# Tuning a minibinder against a STAS protein

The target is the sulfate transporter/antisigma-factor antagonist STAS from Bacillota.

Target sequence: MLNIKTERQKGKISFSLSGQFDMGTADILEDAVENEDLTGVQSIAFVLSKLEFIDSTGIGELIKYYRKFAGQGITMELINENPEIEEVLELIGVREIMAEN

Starting binder: SSAAALEELLERMKELLERFREILEKKKLSPHDRRKAYIALSFAERFLRELESGEEEEEYTEEDLEIFVRFMERLLERFEAEQ

Every structure and effect on binding described here comes from computation rather than experiment.

## E59R

Does the swap E59R make this a better or a worse binder?

Result: Neither; predicted binding stays comparable. In the binder's loop, arginine keeps the contact with target K64 and trades a backbone hydrogen bond to target R67 for a salt bridge with target E61. Binder F43 also loses target I63. These changes may cancel out, and the swap is not kept.

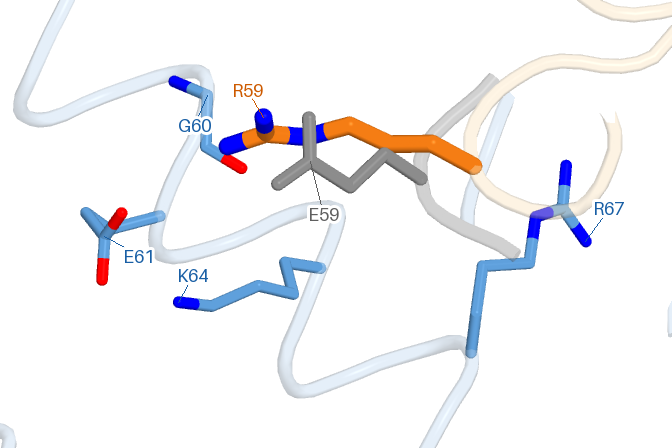
E59R, with the old side chain gray, the new one orange, and target E61, K64 and R67 blue. These views use one predicted model apiece and draw its polar contacts as dashes; the text follows the consensus of the predictions, so the two can differ.

## E58I/E63D/D64E/L75K

What is the effect of E58I/E63D/D64E/L75K on predicted binding?

Result: Strongly negative, with no reliable bound structure, so the starting design stays. Beforehand, binder D64 pairs with target R67 and binder L75 rests on target L91. Lengthening the first or charging the second could disturb helix 3, but no single swap can be blamed.

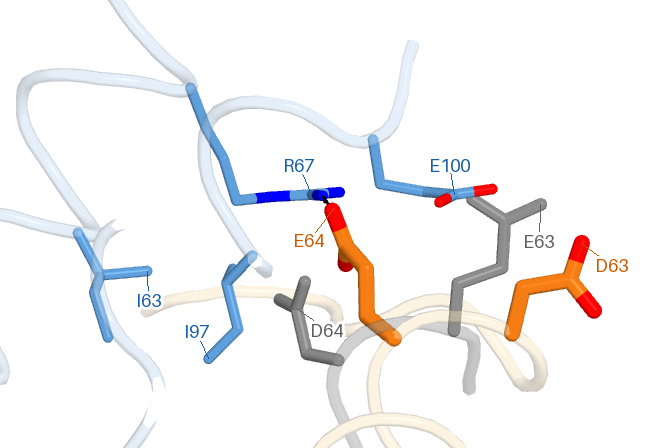
D64E and E63D beside target I63, R67, I97 and E100.

## F71W

Does the F71W variant bind less well than the best design so far?

Result: Yes, it is predicted to bind less well and is dropped. Binder F71, in helix 3, lies against target E90, I92, G93 and E96. The variant cannot be placed with confidence, perhaps because tryptophan's double ring is too bulky here.

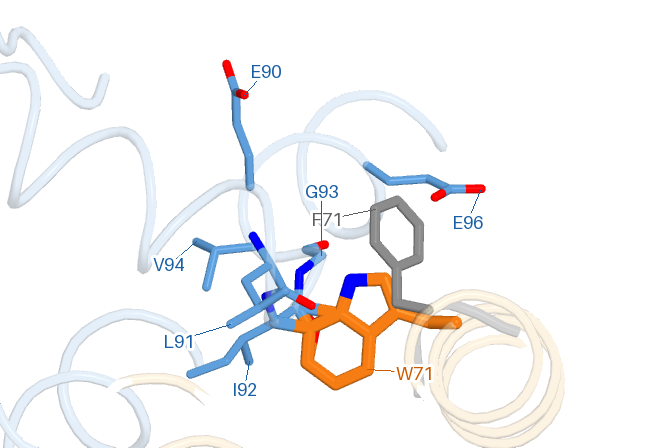
F71W beside target E90, L91, I92, G93 and E96.

## F47V

Should F47V be considered a downgrade?

Result: No, it is a predicted upgrade and is carried forward. Neither phenylalanine nor the smaller valine at this helix 2 position touches the target consistently, so the contacts do not explain the gain.

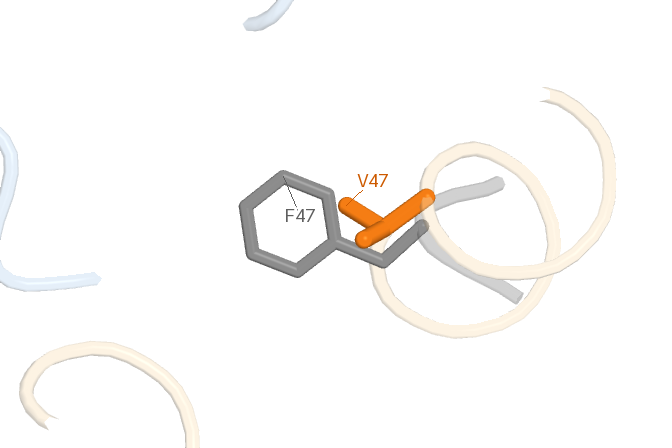
F47V, with no target residue near enough to draw.

## K36Y/F43V/E59D/R70K

Which binds more strongly, K36Y/F43V/E59D/R70K or the best design so far?

Result: The best design so far is predicted to bind far more strongly, and it stays. Its K36 and R70 form salt bridges with target E87 and E96, while its F43 nestles among target S56, I59, I63 and I92. The variant has no dependable placement. Shrinking that ring or disturbing the charge pairs could be responsible.

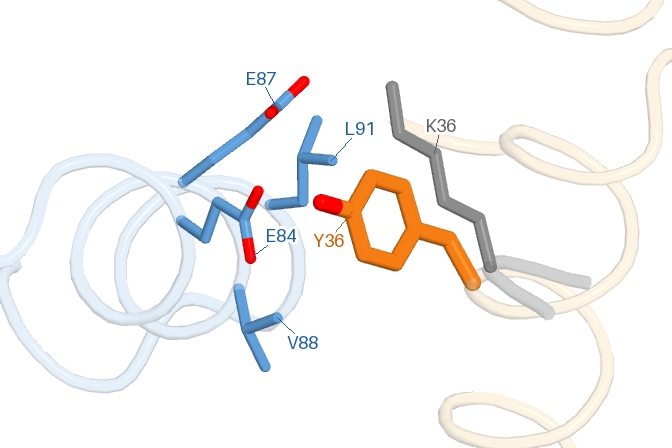
K36Y beside target E84, E87, V88 and L91.

## F71A

Does F71A turn this into a better or a worse binder?

Result: Neither; it is predicted to be comparable, and F71 stays. Alanine touches only target I92, giving up E90, L91, G93 and E96. The ring's broad contact apparently adds little on balance.

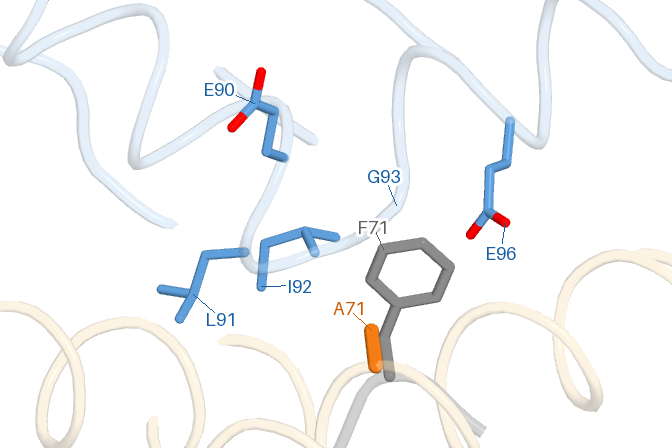
F71A beside target E90, L91, I92, G93 and E96.

## E63D

What is the predicted effect of E63D on binding?

Result: Neutral. Binder E63, in helix 3, sits near the like charge of target E100. The shorter aspartate avoids that encounter but finds no lasting contact, so easing the repulsion seems insufficient by itself. The swap is left behind.

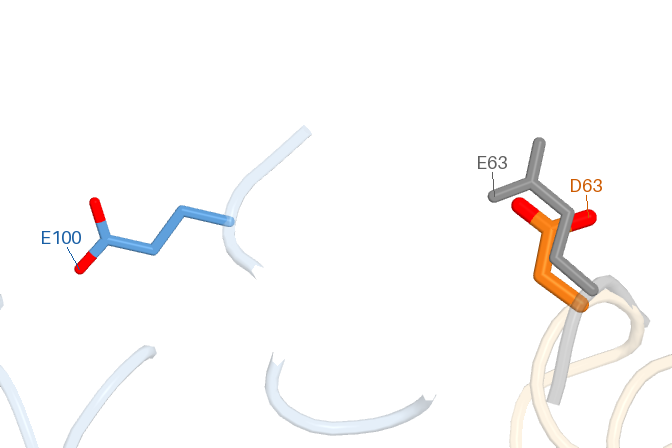
E63D beside target E100.

## S42T/E59S/Y60M/D64A

Does S42T/E59S/Y60M/D64A bind less well than the best design so far?

Result: No, it is predicted to bind about as well, though it is not adopted. Binder T42 gains a hydrogen bond to target S56, S59 lets go of target K64, and M60 touches target I97 where tyrosine touched I63. Binder A64 loses the salt bridge with target R67, which seems either dispensable or compensated for here.

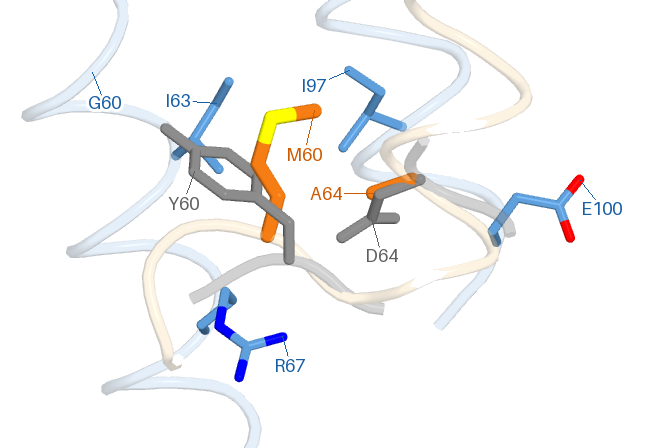
D64A and Y60M beside target I63, R67, I97 and E100.

## I67K

Is I67K a downgrade from the best design so far?

Result: Yes, a large predicted downgrade, and it is discarded. Binder I67, in helix 3, lies against target G93, E96, I97 and E100, whereas lysine yields no convincing complex. Despite the acidic neighbours, the site seems to prefer a nonpolar side chain, probably because burying a charge near target I97 is costly.

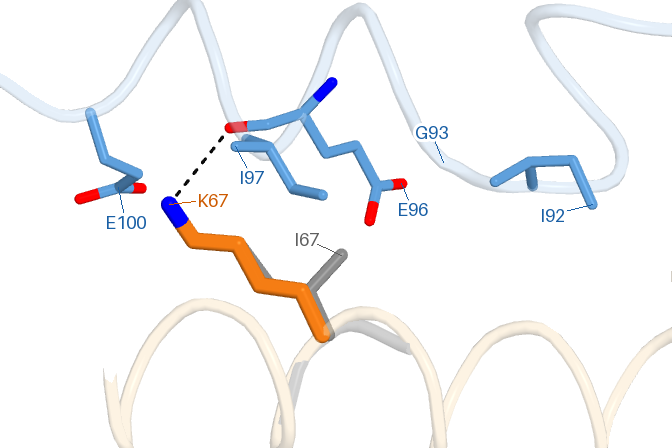
I67K beside target G93, E96, I97 and E100.

## F71Y

Rank F71Y against the best design so far: which binds more strongly?

Result: The variant is predicted to be stronger and is kept. Tyrosine preserves the ring's contacts with target E90, L91, I92, G93 and E96 and adds a hydrogen bond to E96. That bond plausibly supplies the gain.

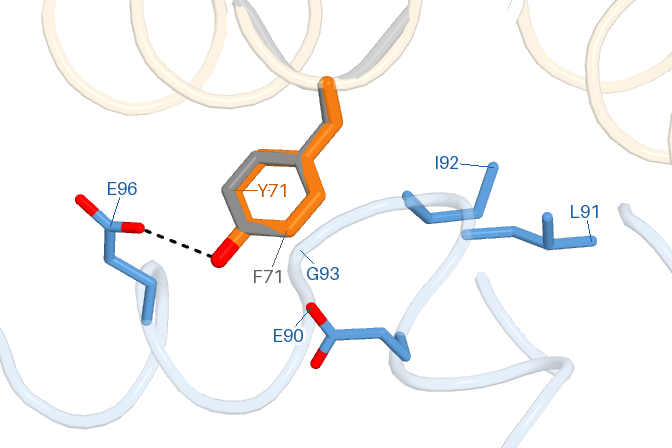
F71Y beside target E90, L91, I92, G93 and E96.

## A40L/E63Y/I67V/Y71Q

Does A40L/E63Y/I67V/Y71Q make a better or a worse binder?

Result: A better binder in the prediction, and all four swaps carry forward. In helix 2, L40 reaches target L91 and I92, where alanine only grazed I92. Binder Y63 removes a negative charge near target E100 and hydrogen-bonds to the backbone of target E96. Binder V67 stays against target G93, E96 and I97, while Q71 exchanges tyrosine's hydrogen bond for bonds to the backbone of target E90 and L91.

Elsewhere, binder I39, R46 and E56 gain contacts with target I92, T57 and K64, respectively, and binder L75 leaves target L91. Fuller nonpolar packing and backbone bonding may both help, but no swap is isolated.

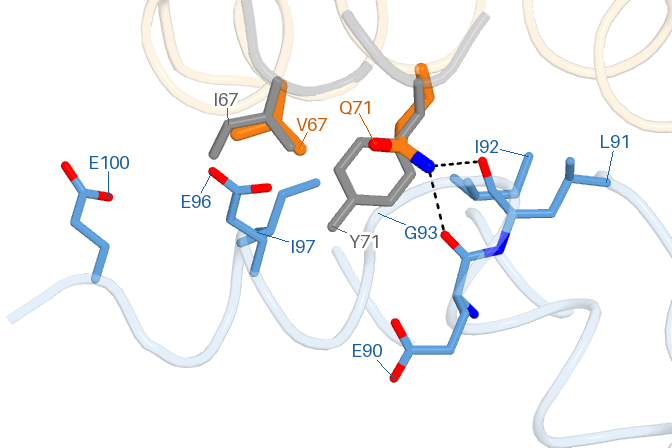
Y71Q and I67V beside target E90, L91, G93, E96 and I97.

## R46Y

What is the predicted effect of R46Y on binding?

Result: Positive, and the swap is kept. In helix 2, tyrosine lies on target S56 and T57 as arginine did, without the hydrogen bond to T57. Binder S42 and F43 gain backbone hydrogen bonds to target S56. This suggests a better-seated helix, even though binder K36 loses its salt bridge with target E87 and F43 loses target I63.

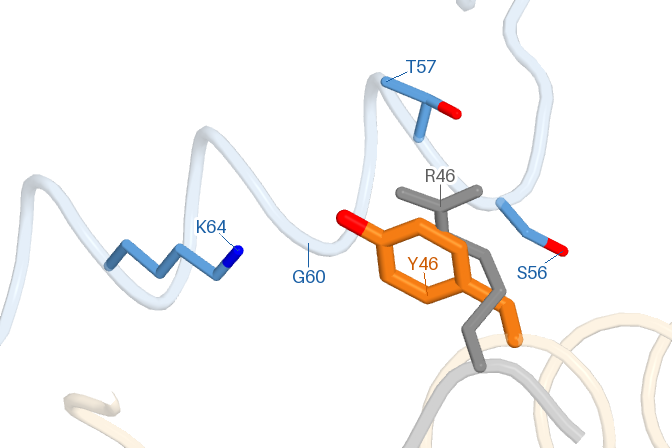
R46Y beside target S56, T57, G60 and K64.

## K36Q/T61D/V67K/Q71M

Does K36Q/T61D/V67K/Q71M bind less well than the best design so far?

Result: Yes, far less well by prediction, so it is dropped. Binder Q36 still touches target L91, and D61 gains a salt bridge with target R67. However, binder M71 loses the bonds to the target's backbone, and K67 leaves target G93 and I97 while bonding to the backbone of E96. The earlier I67K result makes lysine a likely contributor.

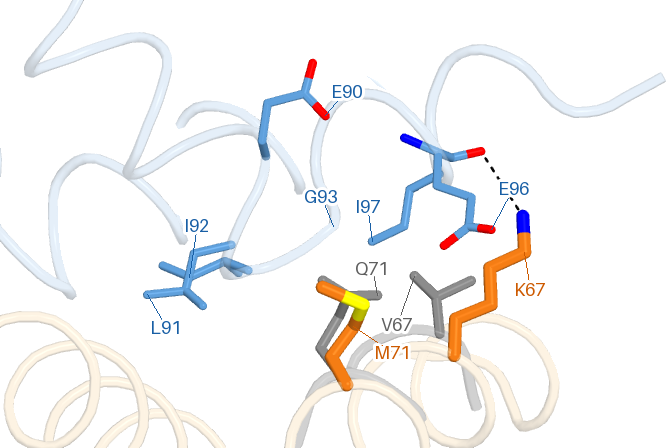
Q71M and V67K beside target E90, L91, G93, E96 and I97.

## I39L/L40W/Y63R/D64L

Should I39L/L40W/Y63R/D64L count as a downgrade?

Result: Yes, a steep predicted downgrade, and it is set aside. Binder L39 keeps target V88 but trades L91 and I92 for D55, and binder L64 cannot pair with target R67. Binder W40 and R63 keep their predecessors' partners. Despite some new contacts, the backbone bonds to target S56 vanish, so reshaped side chains may be nudging helix 2 out of place.

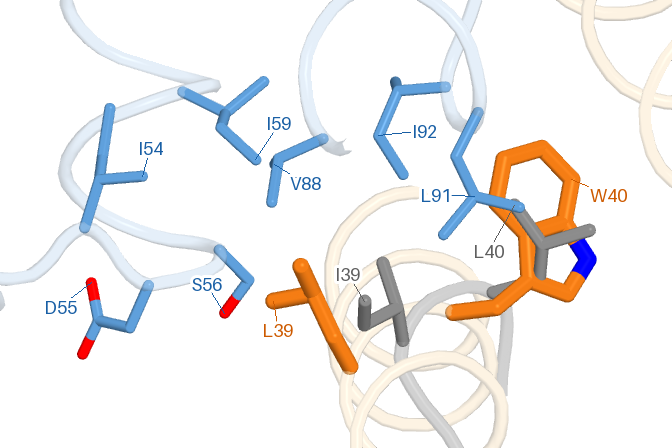
I39L and L40W beside target D55, S56, V88, L91 and I92.

## I39Y/F43R/E59D/D64S

Between I39Y/F43R/E59D/D64S and the best design so far, which binds more strongly?

Result: The best design so far, by a wide predicted margin, so it stays. Its I39 and F43 cover the nonpolar target residues I59, V88, L91 and I92. The variant's placement is uncertain. Extra bulk and charge on that patch are plausible causes, although the other swaps may contribute.

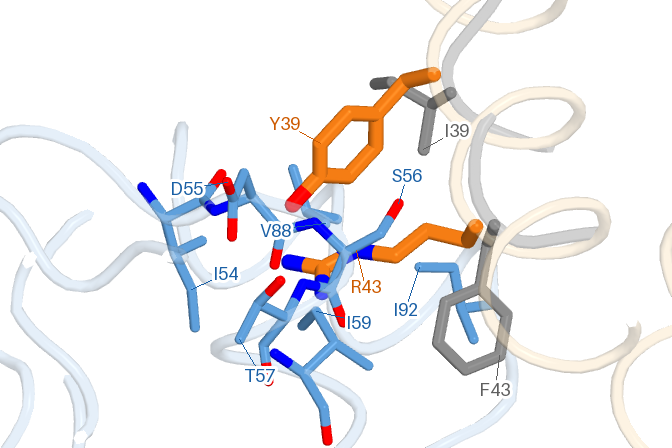
F43R and I39Y, laid onto the earlier design's pose, beside target S56, I59, V88 and I92.

## Y60L

Is the binder better or worse with Y60L?

Result: Neither; predicted binding is comparable, and Y60 stays. In the loop, leucine keeps the contact with target I63 but loses K64, suggesting that an aromatic ring is optional here.

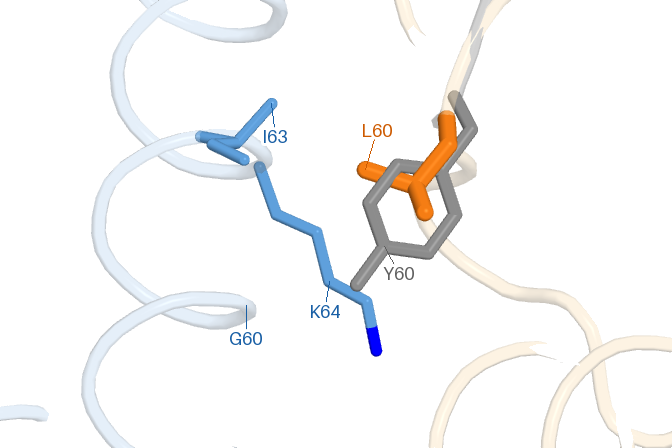
Y60L beside target G60, I63 and K64.

## E58R

What effect is E58R expected to have on binding?

Result: Neutral. Neither side chain at this loop position holds a contact with the target. Binder E50 and Y60 both lose target K64 at little apparent cost, and the swap is not retained.

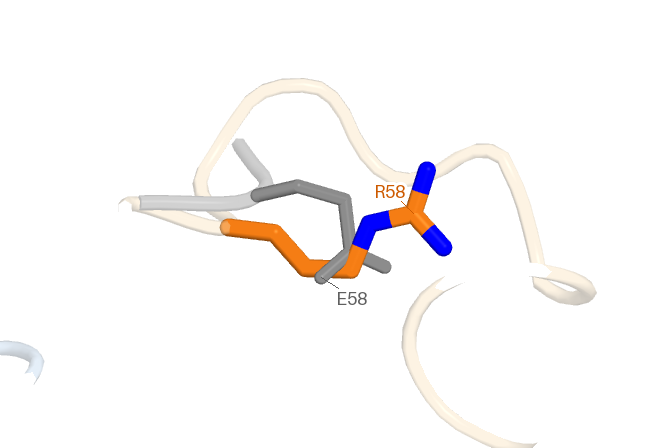
E58R, with no target residue close enough to show.

## E18G

Does the E18G variant bind less well than the best design so far?

Result: No, about as well in the prediction, and E18 stays. Glycine can destabilize a helix, but this helix 1 position has no stable target contact before or after.

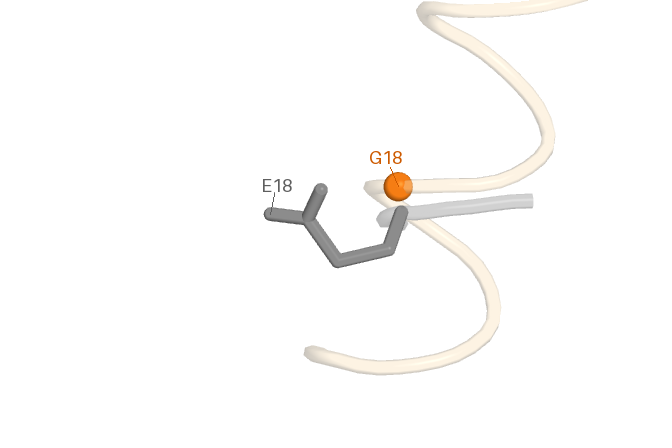
E18G, with no target residue within drawing range.

## L76I

Would L76I be a downgrade?

Result: No, it is predicted to be a lateral move and is not adopted. Leucine and isoleucine are similarly nonpolar, and neither engages the target steadily from this spot in helix 3.

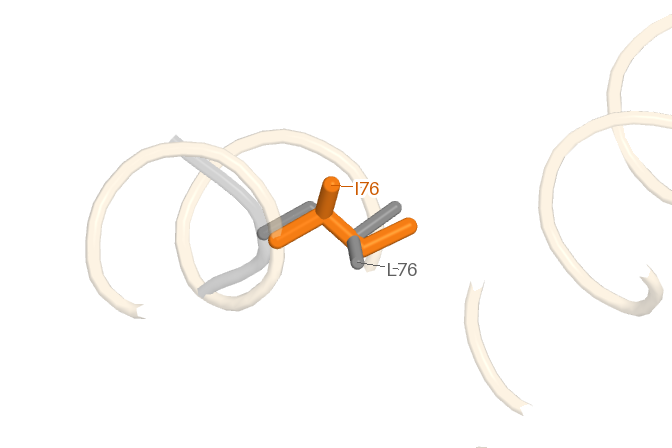
L76I, with no target residue near enough to appear.

## What this target wants from a binder

The best design overall is the one reached with R46Y. It carries A40L/R46Y/F47V/E63Y/I67V/F71Q relative to the start, is predicted to bind far better, and has a confidently modelled interface.

Final binder: SSAAALEELLERMKELLERFREILEKKKLSPHDRRKAYILLSFAEYVLRELESGEEEEEYTEYDLEVFVRQMERLLERFEAEQ

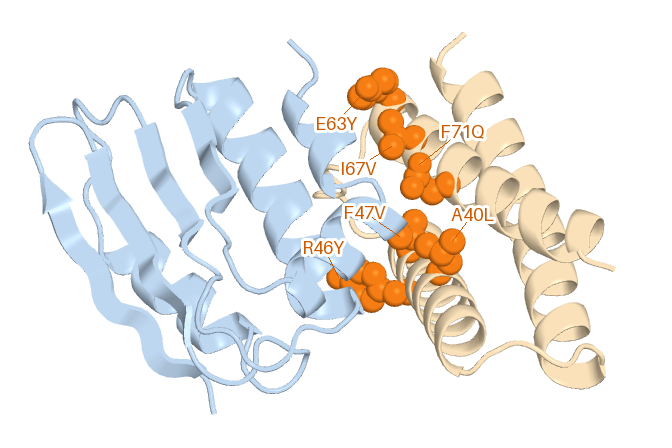
The final complex, with the target pale blue, the binder pale orange and the changed side chains as orange spheres.

The predictions favor a nonpolar core, with binder I39, L40, F43, V67 and F68 covering target I59, V88, L91, I92 and I97. Beside it, they favor tyrosine at binder position 46, against target S56 and T57, and a hydrogen-bonding side chain at 71, either tyrosine or, with its companion swaps, glutamine. Valine is favored over phenylalanine at 47 for reasons the contacts leave open.

At the rim, binder R35, E50, D64 and R70 pair with target E87, K64, R67 and E96, respectively, though not every salt bridge seems necessary. Binder positions 58 to 60 tolerate varied side chains.

The predictions argue against lysine at binder position 67 and tryptophan at 71. Less certainly, since these swaps come only in groups, they also discourage shrinking or charging F43, reshaping I39 and enlarging L40.